# Minibinder variants against a Halorhabdus universal stress protein

The target was the universal stress protein A (UpsA) domain protein from Halorhabdus.

Target sequence: MGETILLPVDESPLSARAIEFAGREHPEATVHLLHALDQVESNYDFDGTSLSASPDGQSGRIIENGRRVLADARESAAATGLDVAATELASGRPASQITTYAAEHGVDHIVMGSHGRTGLSRILLGSVTERVLRNSTVPVTVVR

Starting binder: PTFLEVLEMVNKKYEGVRASVEGGRLYVDAAGIRFSSSEADLKKLFVTPEEQLNAAEVIVDALKQN

Co-folded model of the target and the binder:
């Protein structure tokens, strides 16, 4: 019986690399996929203009885009033979959603990219990854 | 209707959808994906039952690609 691994994913190619790493190194693991809708990028539509009150339906499009990120990640995980047991789209700050999810769902290990969609790839860890590393109560593997 | 009654309406209206509140969070399960969000944040934005139902329908539609 393998570990439960949380794979936080986004549109970055590093998410695909994290999935491939998990499939290679932990082929018997049970995987949970998580995408956090970043409140900073969506907050003026999500918090300030309601899901149904947005004039052009931007909140619906943001949720639909997150669904597509998860669908693509699920296909990638399946192609590597991983057992995807859960797929969650969480509204909220990414680092908080990742660490809270891991604590609440019996996650043994977090495997994630060093940067997200907008990170500085040459020098620093992305801010989400750094915060996850600081606050996680389980091992974190950062994939470059 | 109360917020819980709105969730019951969603659950009756849409096959294959489960909306619930646990631990202060709203969950909407559809099409093999779970959406989650703070109940308190959603209630601040959607005061009337009609607004709450509309918000739930937006989430359902986005998850199902309708």
């Amino acid at each position: 019986m393998g570990e439960t691994i949380l794979l936080p994913v986004d549109e970055s190619p590093l998410s695909a690399r994290a999935i491939e790493f998990a499939g290679r190194e932990h082929p018997e693991a049970t995987v949970h996929l998580l995408h956090a809708l970043d409140q900073v990028e969506s907050n003026y539509d999500f918090d300030g203009t309601s899901l149904s009150a947005s004039p052009d339906g931007q909140s619906g499009r943001i949720i639909e885009n997150g669904r597509r990120v998860l669908a693509d990640a699920r296909e990638s995980a399946a192609a590597t033979g991983l057992d995807v047991a859960a797929t969650e789209l969480a509204s909220g700050r990414p680092a908080s959603q990742i660490t809270t999810y891991a604590a609440e769902h019996g996650v043994d290990h977090i495997v994630m990219g060093s940067h997200g969609r907008t990170g500085l790839s040459r020098i620093l860890l992305g801010s989400v990854t750094e915060r996850v590393l600081r606050n996680s109560t389980v091992p974190v593997t950062v994939v470059r | 209707p109360t917020f819980l009654e709105v969730l019951e309406m969603v659950n009756k209206k849409y096959e294959g959808v489960r909306a619930s509140v646990e631990g202060g969070r709203l969950y909407v399960d559809a099409a093999g994906i779970r959406f989650s969000s703070s109940e308190a944040d959603l209630k601040k934005l959607f005061v009337t039952p009609e607004e709450q139902l509309n918000a739930a329908e937006v989430i359902v539609d986005a998850l199902k690609q309708n």

All structures and binding effects here were model predictions, so experiments might show something different.

## Ser36Arg

Ser36Arg was expected to leave the complex with the target about as strong as it started. Ser36, in the binder's third strand, paired its backbone with target Leu89 and Ser91 and hydrogen-bonded to Glu88. Arginine kept the pairing, formed a salt bridge with target Glu88 and lay against Ala90. It also hydrogen-bonded to target Gln97, but binder Arg25 lost its own bond to that residue, so gains and losses may have cancelled. The starting design remained the running best.

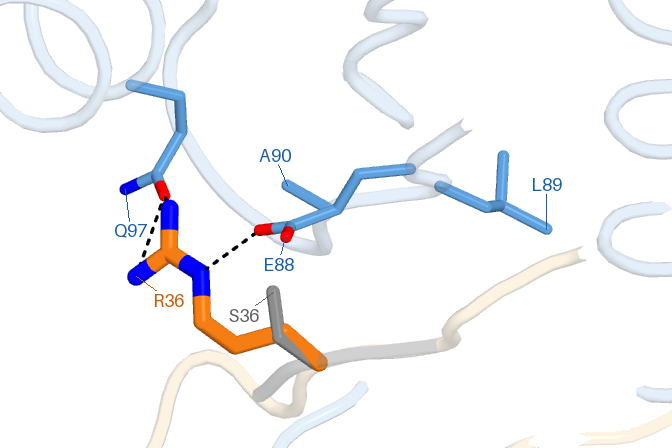
Ser36Arg, with the old side chain in gray, the new one in orange, and target Glu88, Leu89, Ala90 and Gln97 in blue. Here and below, any dashes link polar atoms that lie close in one sampled model; the text follows the consensus of the predictions, so the two can differ.

## Phe35Ser

Far weaker binding to the target was computed for Phe35Ser. From the same binder strand, Phe35 rested against Ile63 on a target helix and Leu89 and Ser91 on a target strand. With serine, the binder could not be placed reliably. A small polar side chain probably left this largely hydrophobic patch uncovered, and the mutation was dropped.

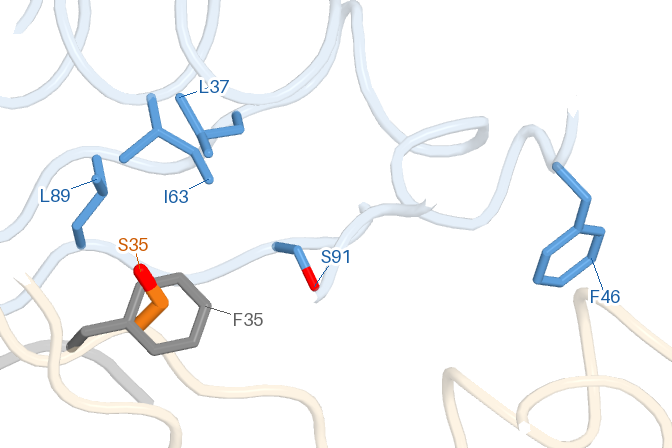
Phe35Ser, with target Leu37, Phe46, Ile63, Leu89 and Ser91.

## Ile33Val

When the binder took on Ile33Val, its predicted engagement with the target was preserved. Ile33, also in the third strand, leaned on target Arg67 and Thr87. Valine, one carbon smaller, only grazed those residues and Leu70, and binder Gly32 lost its backbone hydrogen bond to target Arg74. A smaller branched hydrophobic residue seemed adequate here but offered no advantage, so isoleucine stayed.

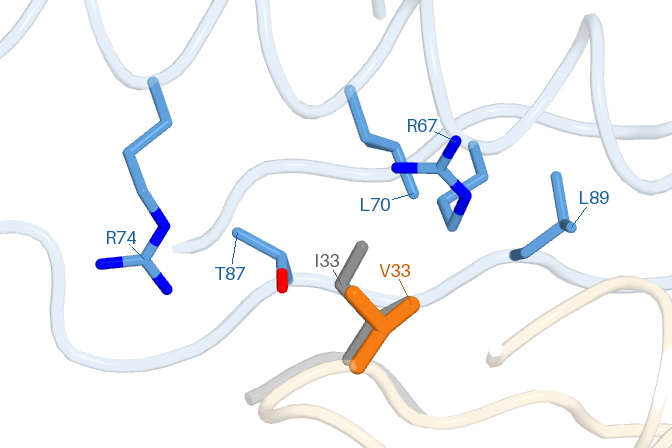
Ile33Val, with target Arg67, Leu70, Arg74, Thr87 and Leu89.

## Phe35Val and Leu45Phe

Following Phe35Val and Leu45Phe, the binder was predicted to bind the target much more weakly. Leu45, in the binder's second helix, had only brushed target Ser50, whereas Phe35 had bridged the target's helix and strand. The variant had no dependable binding arrangement and was discarded. Valine may have been too small to replace the ring, consistent with the serine result, although the added bulk at position 45 could also have contributed.

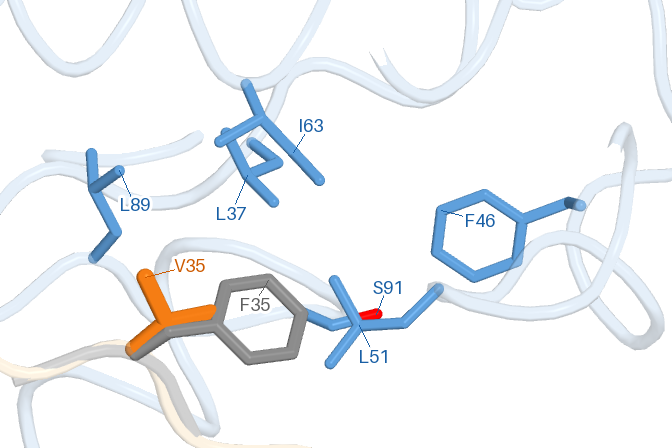
Phe35Val, with target residues including Leu37, Ile63, Leu89 and Ser91.

## Phe46Val

If Phe46Val were made, the prediction suggested, binding would be essentially untouched. Binder Phe46 sat in a loop against target Leu51, while valine found no lasting partner. Elsewhere, binder Asp41 gained hydrogen bonds to target Gln39 and Ser91 and a contact with the target's own Phe46, and binder Arg25 let go of target Gln97. Either the ring mattered little or the new contacts compensated for it. The running best did not change.

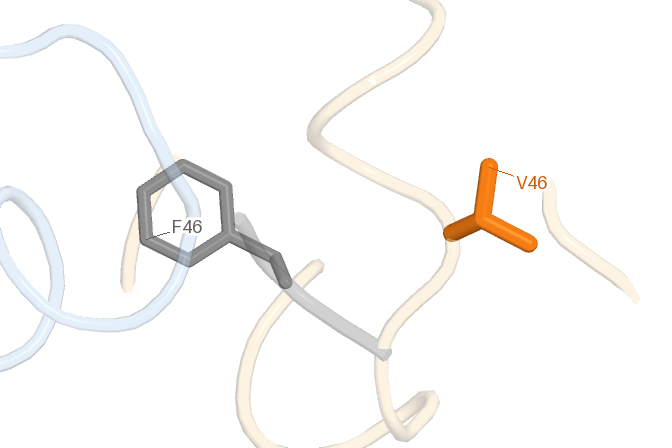
Phe46Val, with the old binder laid onto the new pose and no target residue near enough to draw.

## Phe46Ser and Leu63Gln

Together, Phe46Ser and Leu63Gln were expected to weaken the complex severely. Leu63, in the binder's third helix, had lightly touched target Ile63, Arg67 and Leu89, beside the patch covered by binder Phe35. No trustworthy complex emerged, and the pair was dropped. Since position 46 had tolerated losing its ring, a polar amide near that patch was a plausible cause, though serine might have been less acceptable than valine.

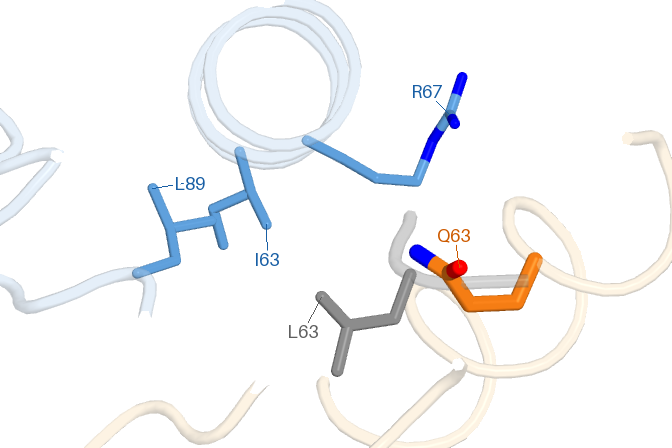
Leu63Gln laid onto the earlier design's pose, with target Ile63, Arg67 and Leu89.

## Phe35Glu

The computed result for Phe35Glu was far weaker binding. A carboxylate replaced the ring that had covered target Ile63 and Leu89, and the binder's position became uncertain. Burying a charge among hydrophobic side chains is costly, and the serine, valine and glutamate variants together suggested that this site needed both bulk and nonpolar character. Phe35 was retained.

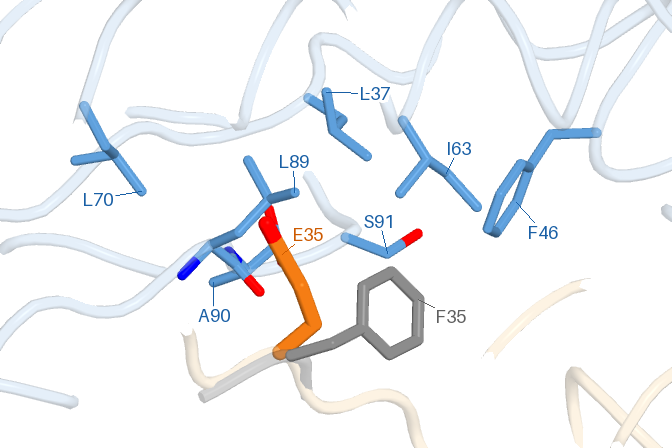
Phe35Glu laid onto the earlier design's pose, with target residues including Leu37, Ile63, Leu89 and Ser91.

## Arg25His and Arg34Tyr

With Arg25His and Arg34Tyr, the binder's modelled engagement was greatly impaired. Arg25, in its second strand, had hydrogen-bonded to target Gln97. Arg34, in its third, had paired through the backbone with target Thr87 and Leu89 while lying along Glu88. The variant could not be positioned with confidence and was set aside. Other variants had lost the Arg25 bond harmlessly, so removing the positive charge beside target Glu88 seemed the likelier cause, but neither mutation was tested alone.

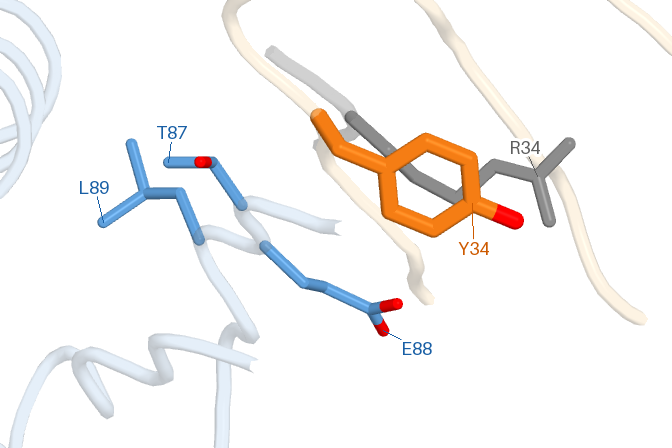
Arg34Tyr laid onto the earlier design's pose, with target Thr87, Glu88 and Leu89.

## Arg25Ala and Ile59Trp

After Arg25Ala and Ile59Trp, the binder was predicted to bind much more weakly. Alanine removed the side chain that had reached target Gln97, and tryptophan replaced a residue of the binder's third helix that had just skimmed target Ile63. The large indole may have crowded the interface or the binder's own core, but there was no reliable structure to confirm this or to separate the two effects. Neither mutation was kept.

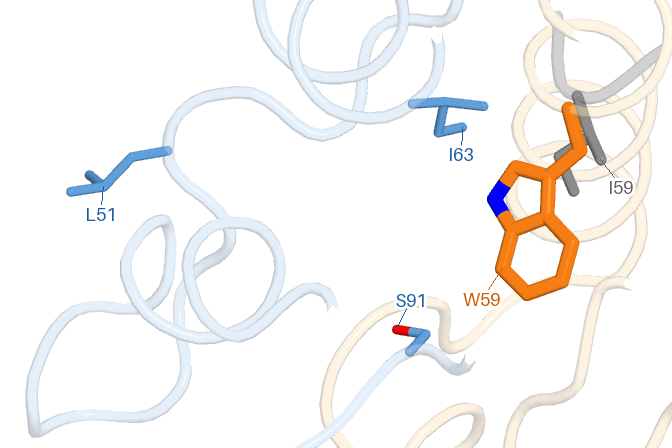
Ile59Trp, with target Leu51, Ile63 and Ser91.

## Val47Lys and Gln65Ala

Making Val47Lys and Gln65Ala was predicted to improve binding. Near the binder's C-terminus, Gln65 had made only glancing contact with target Arg67. Alanine settled against target Glu64 and hydrogen-bonded to Arg67 through its backbone, and binder Gly32 gained a backbone hydrogen bond to target Thr87. Loop position 47 had no persistent target contact as either valine or lysine. The small alanine may have allowed a closer approach, while lysine may have suited the target's overall negative charge. This variant became the running best.

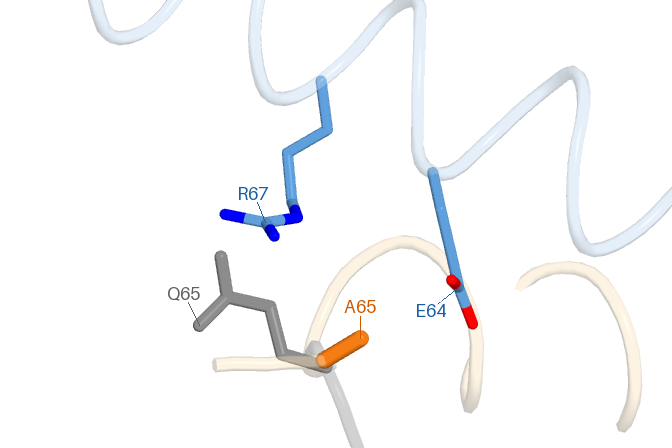
Gln65Ala, with target Glu64 and Arg67.

## Phe46Pro and Leu63Arg

Phe46Pro with Leu63Arg was expected to make the complex far weaker than that of the new running best. Binder Phe46 had contacted target Leu51, and binder Leu63 had bordered target Ile63, Arg67 and Leu89. No credible bound arrangement remained, and both mutations were discarded. Arginine probably fitted poorly beside hydrophobic residues and another positive charge, and proline could also have distorted the loop.

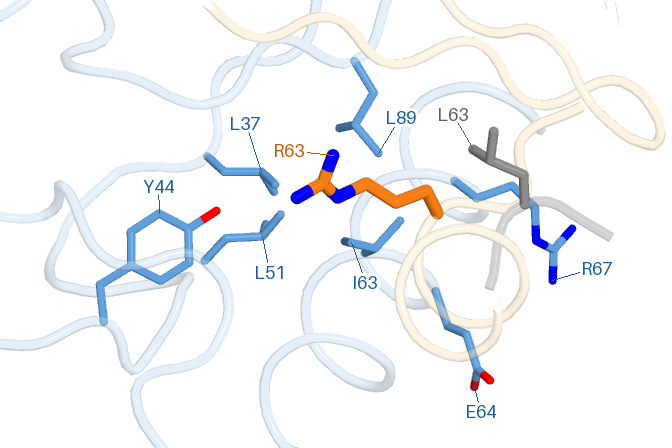
Leu63Arg laid onto the earlier design's pose, with target residues including Ile63, Glu64, Arg67 and Leu89.

## Ile33Glu and Ser36Leu

Much weaker binding was computed for Ile33Glu with Ser36Leu. In the running best, Ile33 lay against target Arg67 and Leu70, and Ser36 hydrogen-bonded to target Glu88. Glutamate put a charge where two hydrophobic residues had worked, while leucine, unlike serine or arginine, offered Glu88 no polar partner. Either could have explained why the variant had no well-defined placement. It was not carried forward.

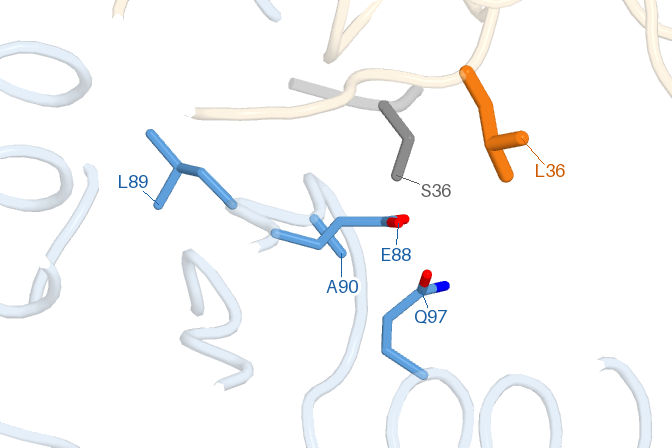
Ser36Leu laid onto the earlier design's pose, with target Glu88, Leu89, Ala90 and Gln97.

## Leu45Tyr and Leu63Phe

When the binder took on Leu45Tyr and Leu63Phe, its predicted engagement was impaired. Position 45 exchanged its contact with target Leu51 for target Phe46 and Asp47, and Phe63 pressed more fully against target Ile63, Arg67 and Leu89 than leucine had. However, binder Ile33, Phe35 and Ala62 lost touch with target Arg67, Ile63 and Gly60, respectively. The larger rings apparently made their contacts at the expense of existing ones, and both leucines stayed.

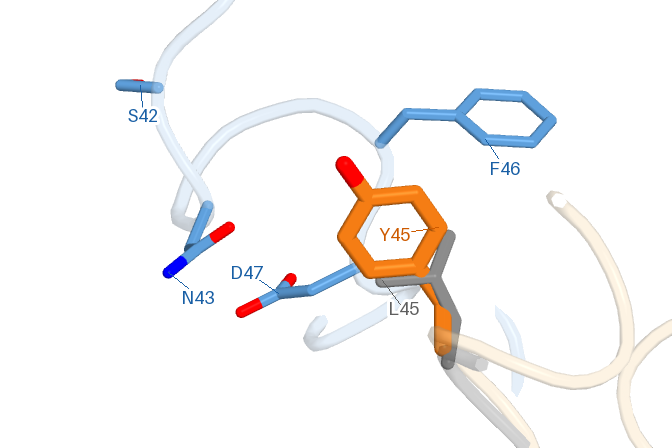
Leu45Tyr, with the old binder laid onto the new pose beside target Ser42, Asn43, Phe46 and Asp47.

## Asn66Gln

Following Asn66Gln, the binder was predicted to bind more strongly. Its terminal asparagine had grazed target Arg67, whereas glutamine made no consistent contact. The binder shifted, so that Ser36 lay closer against target Glu88, Ser37 hydrogen-bonded to target Ser91, and Asp41 also met that serine. Binder Gly32, Phe46 and Ala62 lost contacts with target Thr87, Leu51 and Gly60, respectively. The benefit may have come from this repositioning, since glutamine's own contacts did not explain it. The variant became the running best.

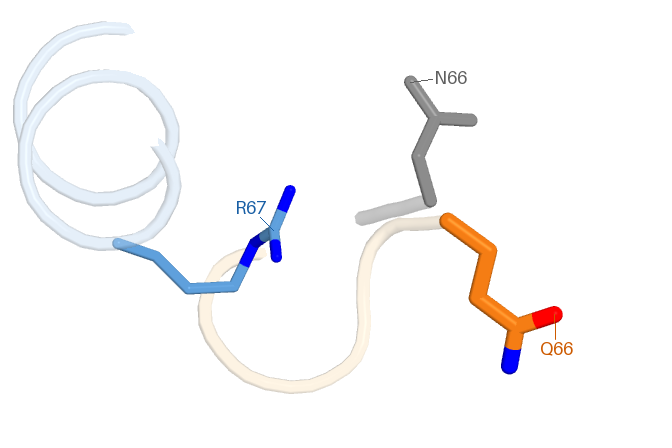
Asn66Gln, with target Arg67.

## Asp61Lys

If Asp61Lys were added, the prediction indicated, binding would improve. Neither side chain at this position in the binder's third helix stayed in contact with the target. Binder Val58 gained a contact with target Asp56, while binder Arg25 lost its bond to target Gln97 and Ser36 sat less snugly against target Glu88. These changes gave no clear explanation, but the charge reversal may have suited the target helix carrying Asp56 and Glu64 at longer range. The mutation joined the running best.

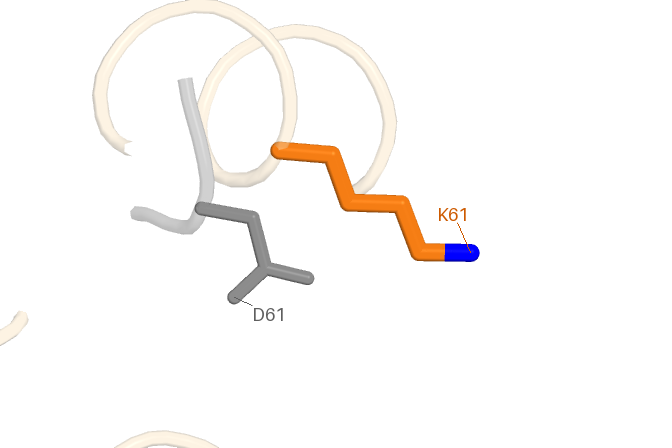
Asp61Lys, with no target residue near enough to draw.

## Arg34Glu and Phe46Tyr

Arg34Glu with Phe46Tyr was expected to weaken the complex greatly. Glu34 kept the backbone pairing with target Thr87 and Leu89 but brought a negative charge next to Glu88. Tyr46 lost the contacts that phenylalanine had by then made with target Ser59 and Ile63. The binder moved, separating Ile33 from target Thr87 and both Ser37 and Asp41 from target Ser91, although Arg25 and Gly32 regained their bonds to target Gln97 and Thr87. Charge repulsion was a likely contributor, but its effect could not be separated from tyrosine's. Neither mutation was kept.

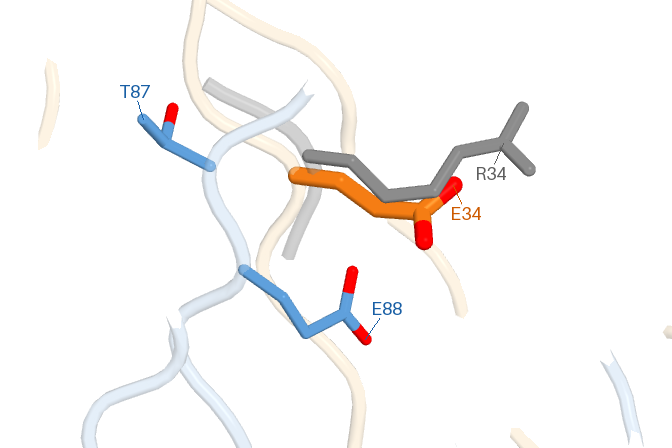
Arg34Glu, with target Thr87 and Glu88.

## The overall best and what the predictions favored

The overall best carried Val47Lys, Asp61Lys, Gln65Ala and Asn66Gln. It had a confidently modelled interface and was predicted to bind far better than the starting design.

Final binder: PTFLEVLEMVNKKYEGVRASVEGGRLYVDAAGIRFSSSEADLKKLFKTPEEQLNAAEVIVKALKAQ

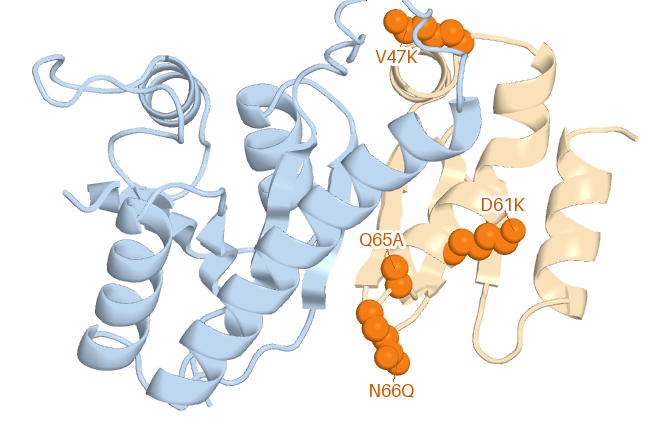
The whole final complex, with the target in pale blue, the binder in pale orange and side chains that differ from the start as orange spheres.

The predictions favored a binder whose third strand paired with target Thr87 to Ser91 through the backbones of residues 34 and 36. The preferred side chains were isoleucine or valine at 33, arginine at 34 beside target Glu88, a large hydrophobic ring at 35 and a polar partner for Glu88 at 36. Phe35 had the clearest support, from single mutations. Binder Ser37 and Asp41 extended the interface at target Ser91.

Binder Leu45, Phe46, Val58, Ile59, Ala62 and Ala65 lined the target helix from Asp56 to Arg67, although valine had also been tolerated at 46 in the starting design. The favored combination kept medium-sized aliphatic residues at 45, 59 and 63, with alanine at 65, glutamine at 66 and lysines outside direct contact at 47 and 61.

The predictions argued against small or charged residues at binder position 35. Less certainly, because the evidence came from paired mutations, they also disfavored acids at 33 or 34, polar residues at 63, and bulky aromatics at 45, 59 or 63.